# A minibinder for chloroplast initiation factor IF-3

The target is chloroplastic translation initiation factor IF-3 from the red alga Gracilaria tenuistipitata var. liui. The site combines strands, their adjoining loops and a neighbouring helix, and the binder is a 64-residue protein with three helices.

Target sequence: MLDKSKKERKRNEIEPLINERIKYSQIRLIDTSGSQLGIYSSSEALTIALNAGLDLVLISEKSNPPVCRIIDYGKYKFAQEKKAKEAKKKQHNVTIKEVKMRYKIDVHDYNVRINQAFRFLQGGDKVKANVIFRGREIQHTKLAIELLNKMAQDLSHISEIQQPPAKDGKNMIMILSPKKI

Starting binder: PLSEEAAIEFDSMVFEAASAFPADDEEIEEFVDLWAAVLATGDPEAVRAFYRLYERLRERAARQ

A model of the two together, with the target as the first chain:
């Protein structure tokens, strides 16, 4: 029977191995200043790192020998988290704002809801349009679908349908996304 | 010498390339050698060569 030694990358292995998890007979060691210290066992390199109050971090496993750095891993992680937060901040102005309606909404109230949705979409937010049923009103799902489709058409110049009208319990929900420039 | 923050950025780029990019052993060795030169000296030619190789590998990865 063939050996199943192929290693599959785990979903949460997006971070380097550090300290005691690094197990190699030989590694190439670079110190905090960028000076190459030479070839060490991983246990010797770990001792050097811990004596300096720092961490041993595996940077290149593919290399022969593998290459490790002596650095403050807390600062490494903070820098990665700060970078990720800044990337999310550029995207993160998008939230989902809810606009609630009854299937029997009059024209004035409809216009109020449309203006609310318009302002949310202009601000870069998604809109969750929610038609709420009470008791036996659930029989009027066709009217709720017609209302939500009218809303999508009226906002079609600045939005796209992300989720078409769909029943969710006692609610009919549609999601609109702002159009990109 | 490089600031600690700049050095960490280069470390993370090498880790990304070594772990996720489709590079052969010679390309990884070249990249690590450029990285070591950048860390030791901050030589502008080494930095430019580092970014050039990084972008080449990154573009290759995006085409998969």
């Amino acid at each position: 029977m063939l050996d199943k030694s192929k290693k599959e990358r785990k979903r949460n292995e997006i971070e380097p191995l550090i300290n005691e998890r690094i197990k190699y007979s030989q590694i190439r060691l670079i110190d905090t200043s960028g000076s190459q210290l030479g070839i060490y066992s991983s246990s010797e390199a770990l001792t050097i790192a811990l004596n300096a109050g720092l961490d041993l971090v595996l940077i290149s496993e593919k290399s022969n020998p593998p290459v490790c750095r002596i650095i403050d891993y807390g600062k490494y992680k903070f820098a990665q988290e700060k970078k990720a937060k800044e990337a999310k901040k550029k995207q993160h102005n998008v939230t989902i704002k809810e606009v609630k309606m009854r299937y029997k909404i009059d024209v004035h109230d409809y216009n109020v809801r449309i203006n609310q949705a318009f302002r949310f979409l202009q601000g870069g937010d998604k809109v969750k349009a929610n038609v709420i049923f009470r008791g036996r009103e659930i029989q009027h799902t066709k009217l709720a679908i017609e209302l939500l489709n009218k809303m999508a058409q009226d906002l079609s110049h600045i939005s796209e349908i992300q989720q078409p009208p769909a029943k969710d319990g006692k609610n009919m929900i549609m999601i609109l996304s702002p159009k990109k420039i | 010498p490089l600031s600690e923050e700049a050095a960490i950025e280069f470390d993370s780029m090498v880790f990304e390339a070594a772990s996720a990019f489709p590079a052969d052993d010679e390309e990884i060795e070249e990249f690590v050698d450029l990285w070591a030169a950048v860390l030791a000296t901050g030589d502008p030619e080494a930095v430019r060569a580092f970014y050039r190789l990084y972008e080449r590998l990154r573009e290759r990865a995006a085409r998969q």

All structures and binding effects here are computed predictions rather than measurements. Each variant is built from, and compared with, the working design, meaning the best one so far. Replacements are always in the binder.

## Helices 1 and 2 against the target's strands

What does D11->T, in helix 1, do to binding?

Result: It is expected to reduce affinity. D11 forms a salt bridge with target R69, whereas neutral threonine offers a hydrogen bond. Losing the charge pairing probably outweighs threonine's new packing against target I59 and Y76.

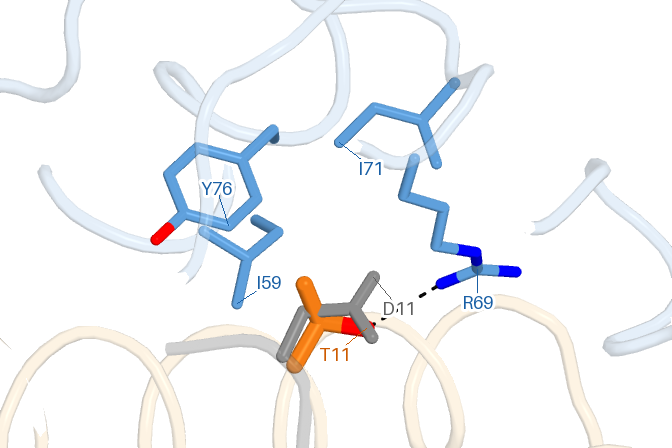
D11->T with target I59, R69, I71 and Y76; close-ups show the old side chain in gray, the new in orange and target residues in blue. Only one of the repeated predictions is pictured each time, with dashes for its possible hydrogen bonds; the text goes by what most predictions agree on, which may be fewer bonds.

How do V32->A, D33->V and L39->Q fare together in helix 2?

Result: Affinity is expected to fall sharply, and the variant cannot be placed reliably on the target. In the working design, V32 grazes the site, D33 pairs with target R28, and L39 rests on target G34 and R69. Removing that charge or making the leucine position polar could each hurt, but their effects cannot be separated.

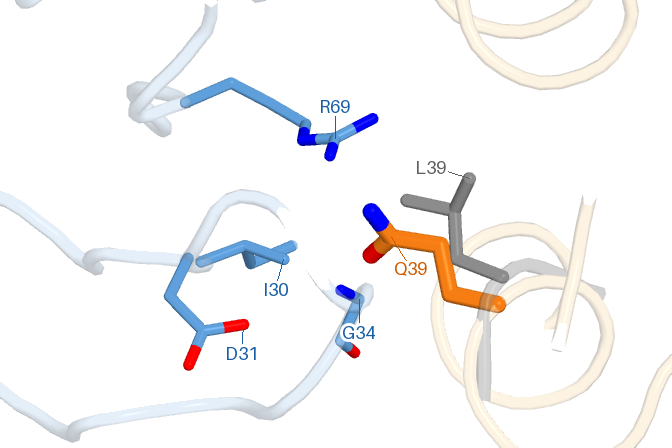
L39->Q overlaid on the earlier pose, with target I30, D31, G34 and R69.

What follows from W35->I in helix 2?

Result: This is expected to reduce affinity greatly. The tryptophan spans target I30, I59, V67 and R69, while isoleucine reaches only I59, and the binder shifts. Although hydrophobic, isoleucine seems too small to cover this patch.

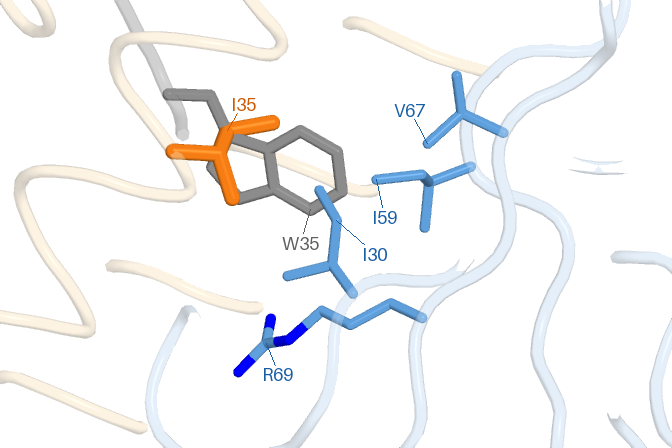
W35->I with target I30, I59, V67 and R69.

Consider S19->V and A20->Y in helix 1, with A36->K in helix 2. What happens?

Result: A large loss of affinity is expected, with no dependable binding arrangement. S19 and A20 have no lasting target contacts, while A36 sits against target Q36. Lysine might crowd that spot or be repelled by nearby target R28, but the other replacements could also be responsible.

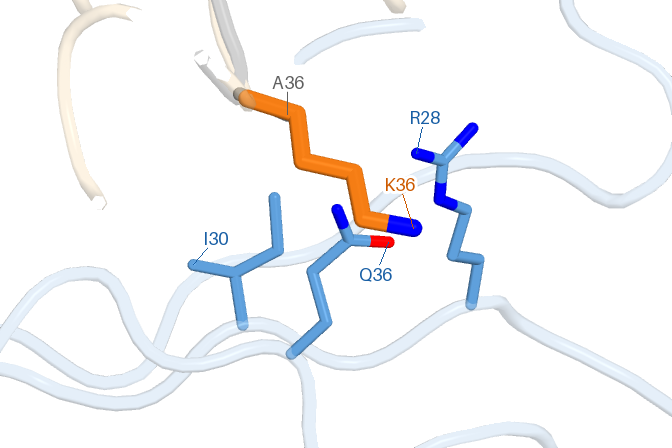
A36->K overlaid on the earlier pose, with target R28, I30 and Q36.

What is the effect of E5->Q and D11->E in helix 1, plus V32->I in helix 2?

Result: The combination is expected to reduce affinity substantially. Position 5 stays clear of the target, E11 keeps the salt bridge to target R69, and I32 packs against target S60 and V67. Binder W35 loses target V67, and binder A23 loses its backbone hydrogen bond to target K62. The larger side chains may disturb the fit, though these contacts do not readily explain so large a drop.

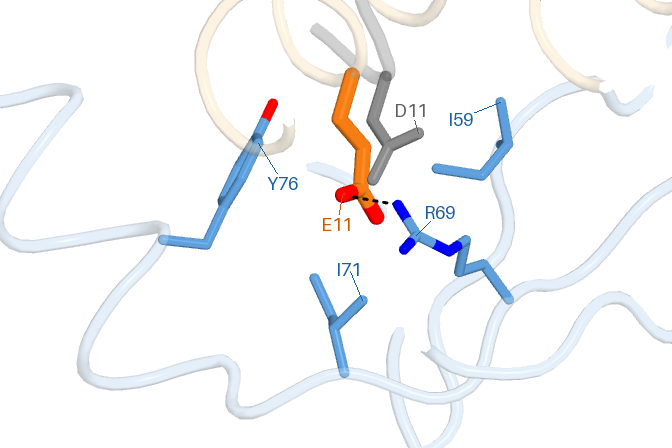
D11->E with target I59, R69, I71 and Y76.

How does the binder respond to A23->L in the loop after helix 1, with V32->L and D33->E in helix 2?

Result: Much lower affinity is expected, and the binder's placement is uncertain. All three side chains grow, at positions that bond to target K62 through the backbone (A23), skim target V67 and its surroundings (V32) and pair with target R28 (D33). Crowding is plausible, but no single cause is isolated.

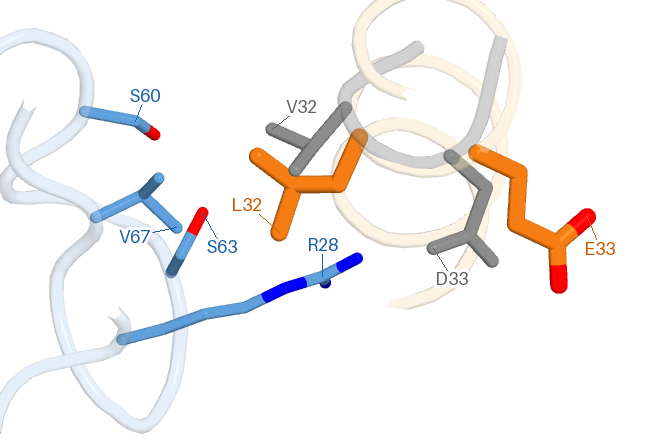
V32->L and D33->E overlaid on the earlier pose, with target R28, S60, S63 and V67.

What does I28->M do in helix 2?

Result: Expected affinity is about the same. Either hydrophobic side chain packs against target K62. Binder A23 loses its hydrogen bond to that lysine, suggesting that this bond matters little.

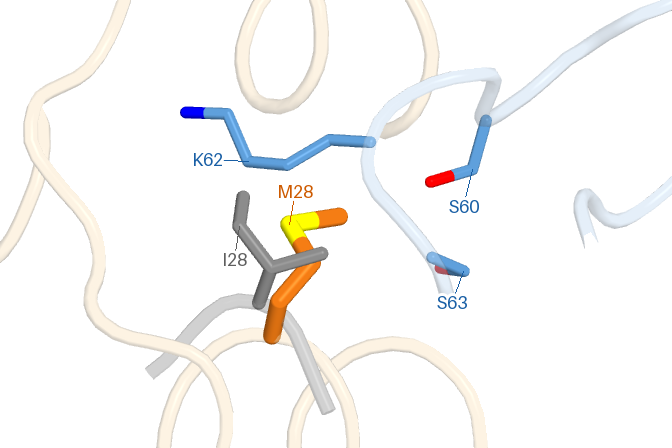
I28->M with target S60, K62 and S63.

How does W35->M fare in helix 2?

Result: It is expected to reduce affinity markedly. Methionine retains only target R69 among the tryptophan's partners, and a new backbone hydrogen bond between binder A40 and target S33 does not compensate. As with isoleucine, the likely problem is the loss of a broad, flat ring.

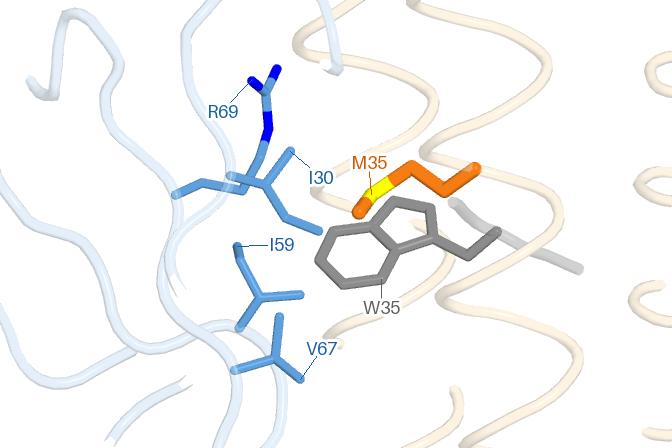
W35->M with target I30, I59, V67 and R69.

What comes of combining D11->N in helix 1, A23->L in the loop and I28->K in helix 2?

Result: A steep decline in affinity is expected, and no trustworthy pose emerges. Asparagine cannot form a salt bridge with target R69, and K28 would put positive charge beside target K62. Either may contribute, as may leucine at the position whose backbone bonds to that lysine.

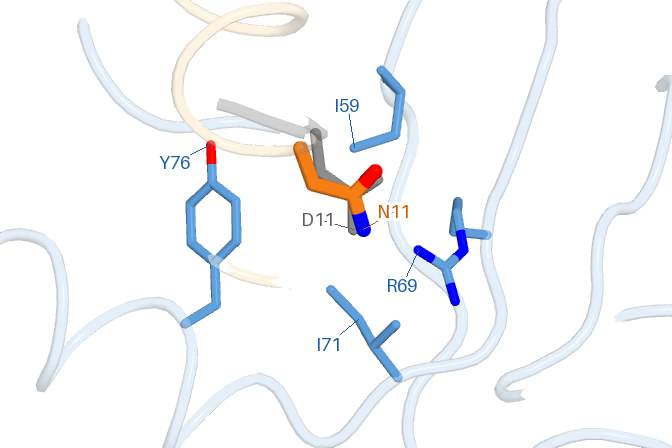
D11->N overlaid on the earlier pose, with target I59, R69, I71 and Y76.

## Along helix 1 and its neighbours

What does A18->D do in helix 1?

Result: It is expected to enhance affinity, and this variant becomes the working design. Alanine simply rests on target S60. Aspartate hydrogen-bonds to that serine and to the backbone of target E61 and K62, and also packs against K62. A short carboxylate suits a loop offering hydroxyl and amide donors, which probably explains the gain, even though binder F15 loses target I59.

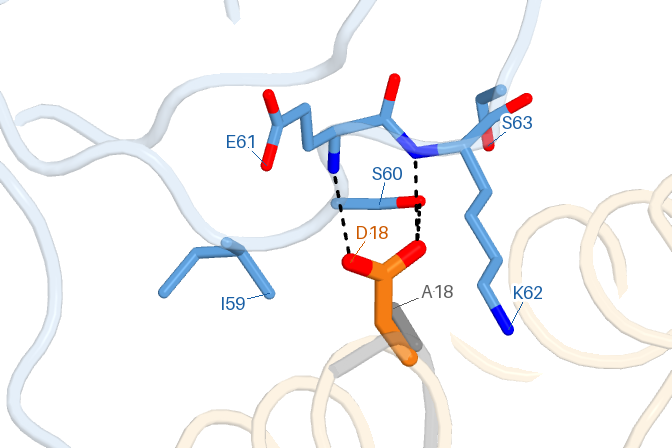
A18->D with target I59, S60, E61, K62 and S63.

What about A7->N, earlier in the same helix?

Result: No appreciable change in affinity is expected. Both residues only brush target R69. Binder D18 loses the hydrogen bond from its own backbone to target K62, at little apparent cost.

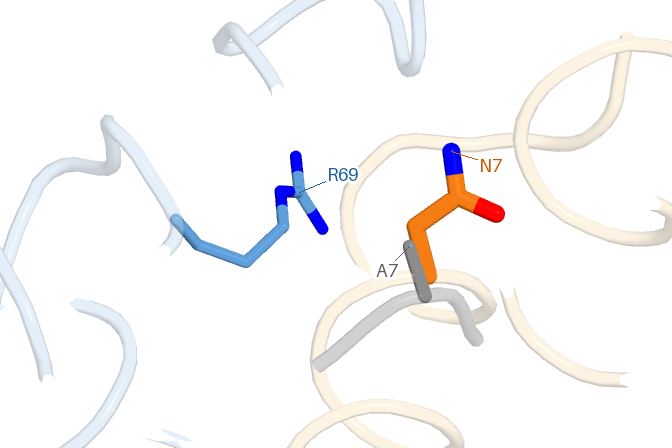
A7->N with target R69.

How do I8->F and F15->I in helix 1 fare alongside E29->D in helix 2?

Result: Together they are expected to enhance affinity, and all three enter the working design. In a shifted pose, F8 adds target I71 to the contacts I8 makes with target K75 and Y76. I15 keeps target P16 and trades target I14 and E15 for I59. D29 gives up packing on target S63 but still hydrogen-bonds to the backbone of target N64. Better hydrophobic fit may offset binder D18 approaching the like-charged target E61, though no replacement can be credited alone.

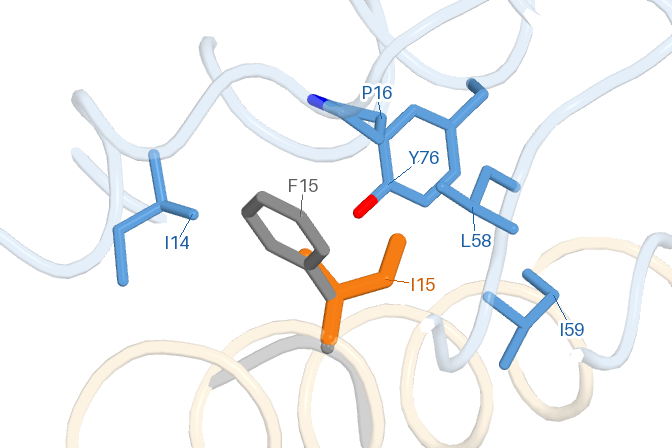
F15->I, with the old binder overlaid on the new pose, near target I14, P16, L58, I59 and Y76.

What follows from F21->V in the loop after helix 1?

Result: Affinity is expected to hold steady. F21 has no persistent target contact. V21 gains a backbone hydrogen bond to target K62, while binder I28 loses target S63, with no evident net benefit.

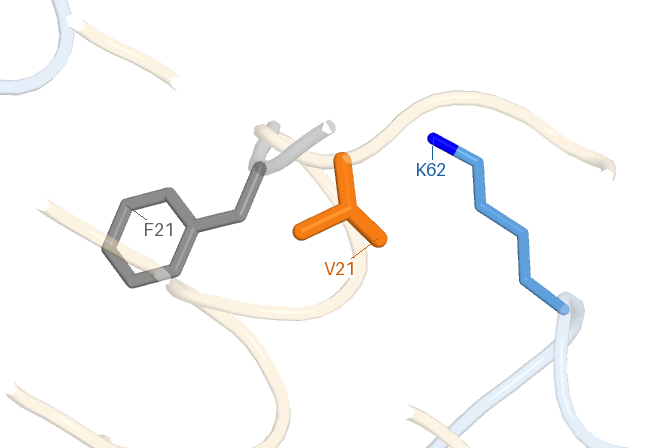
F21->V, with the old binder overlaid on the new pose, near target K62.

## Helix 3 and the N-terminal segment

What is the effect of R48->L in helix 3?

Result: Little difference in affinity is expected. Arginine lies against target H157 and leucine finds no stable partner, so that contact appears dispensable.

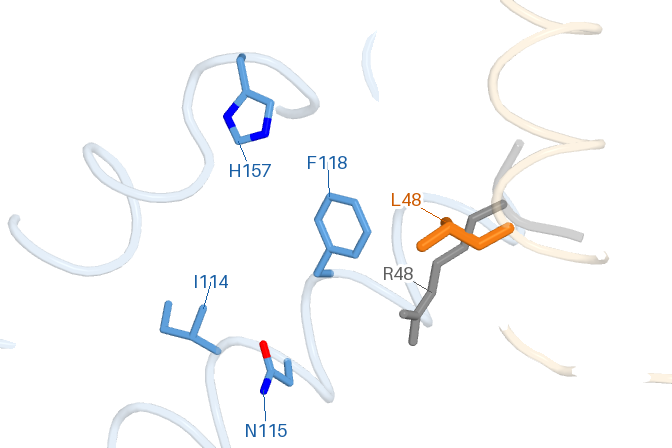
R48->L with target I114, N115, F118 and H157.

How does V14->S fare in helix 1?

Result: The expected affinity hardly moves. Valine packs on target I59, which the smaller, polar serine only grazes. Binder S12 gains a hydrogen bond to target Q80 as binder D29 loses its bond to target N64, so small effects may cancel.

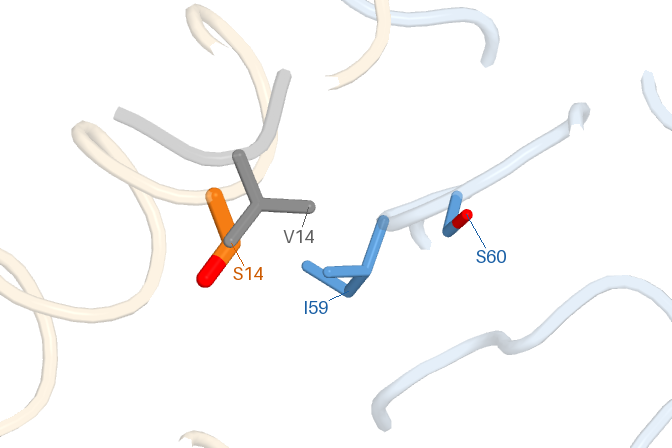
V14->S with target I59 and S60.

What happens with S12->H in helix 1, plus V47->T and R48->L in helix 3?

Result: They are expected to leave affinity roughly unchanged. S12 rests on target Y76, whereas H12 also hydrogen-bonds to it and reaches target Q80. Position 47 moves from target F118 to N115, and position 48 from target H157 to I114. The additional contacts bring no predicted advantage.

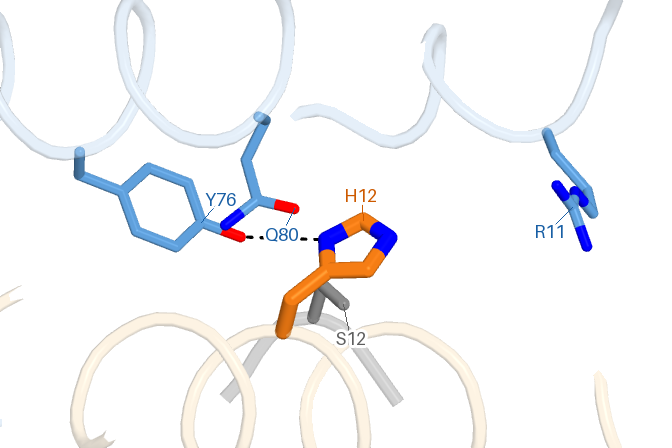
S12->H with target R11, Y76 and Q80.

What does L2->M do in the N-terminal loop?

Result: Similar affinity is expected. Neither hydrophobic side chain engages the target consistently, so the interface has little to gain or lose.

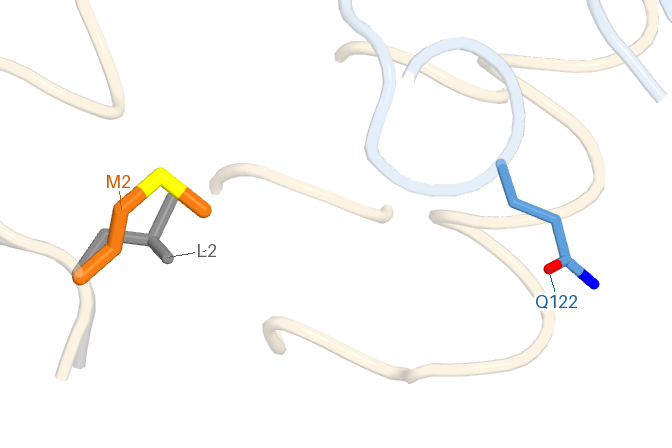
L2->M with target Q122.

And R52->T, in helix 3?

Result: This is expected to have essentially no effect on affinity. The replacement removes a positive charge, but neither residue makes a lasting target contact.

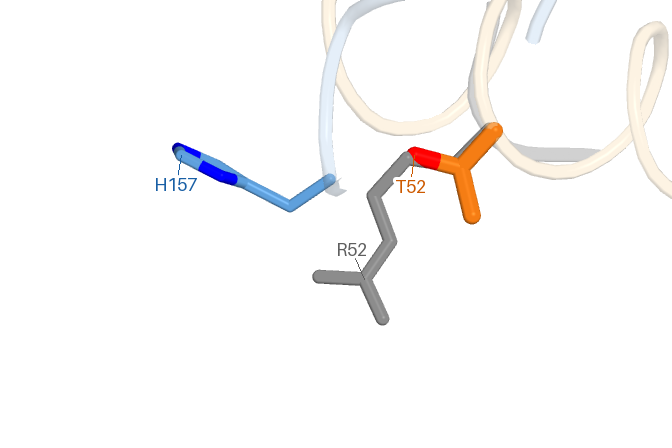
R52->T with target H157.

## The interface as a whole

The best design carries I8->F, F15->I, A18->D and E29->D. It is expected to enhance affinity over the starting binder, and its interface is predicted with confidence.

Final binder: PLSEEAAFEFDSMVIEADSAFPADDEEIDEFVDLWAAVLATGDPEAVRAFYRLYERLRERAARQ

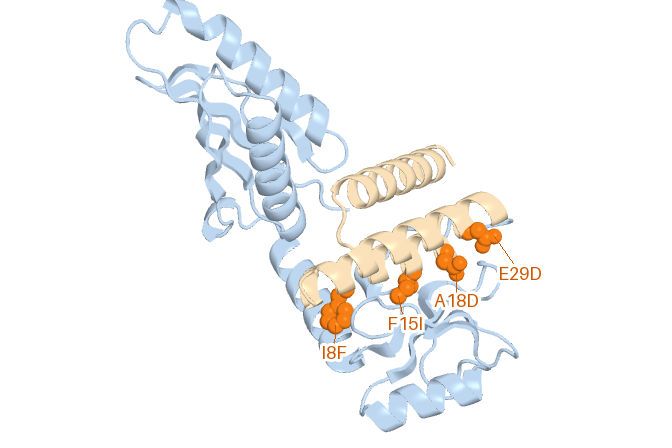
The final complex, with the target pale blue, the binder pale orange and side chains that differ from the start as orange spheres.

The predictions favor a broad aromatic residue, W35, over target I30, I59, V67 and R69, flanked by two short acidic side chains: D11 to pair with target R69, and D18 to hydrogen-bond with target S60, E61 and K62. As a set, they also favor aromatic F8 against target I71, K75 and Y76, branched I15 against target P16 and I59, and D29 beside target N64.

Binder positions 2, 7, 14, 21, 28, 48 and 52 tolerate the single replacements tried. The predictions argue against smaller aliphatic residues at 35 and against neutralizing D11. They also advise caution in altering V32, D33, A36 and L39 on the contact face of helix 2, although that evidence comes only from combined replacements.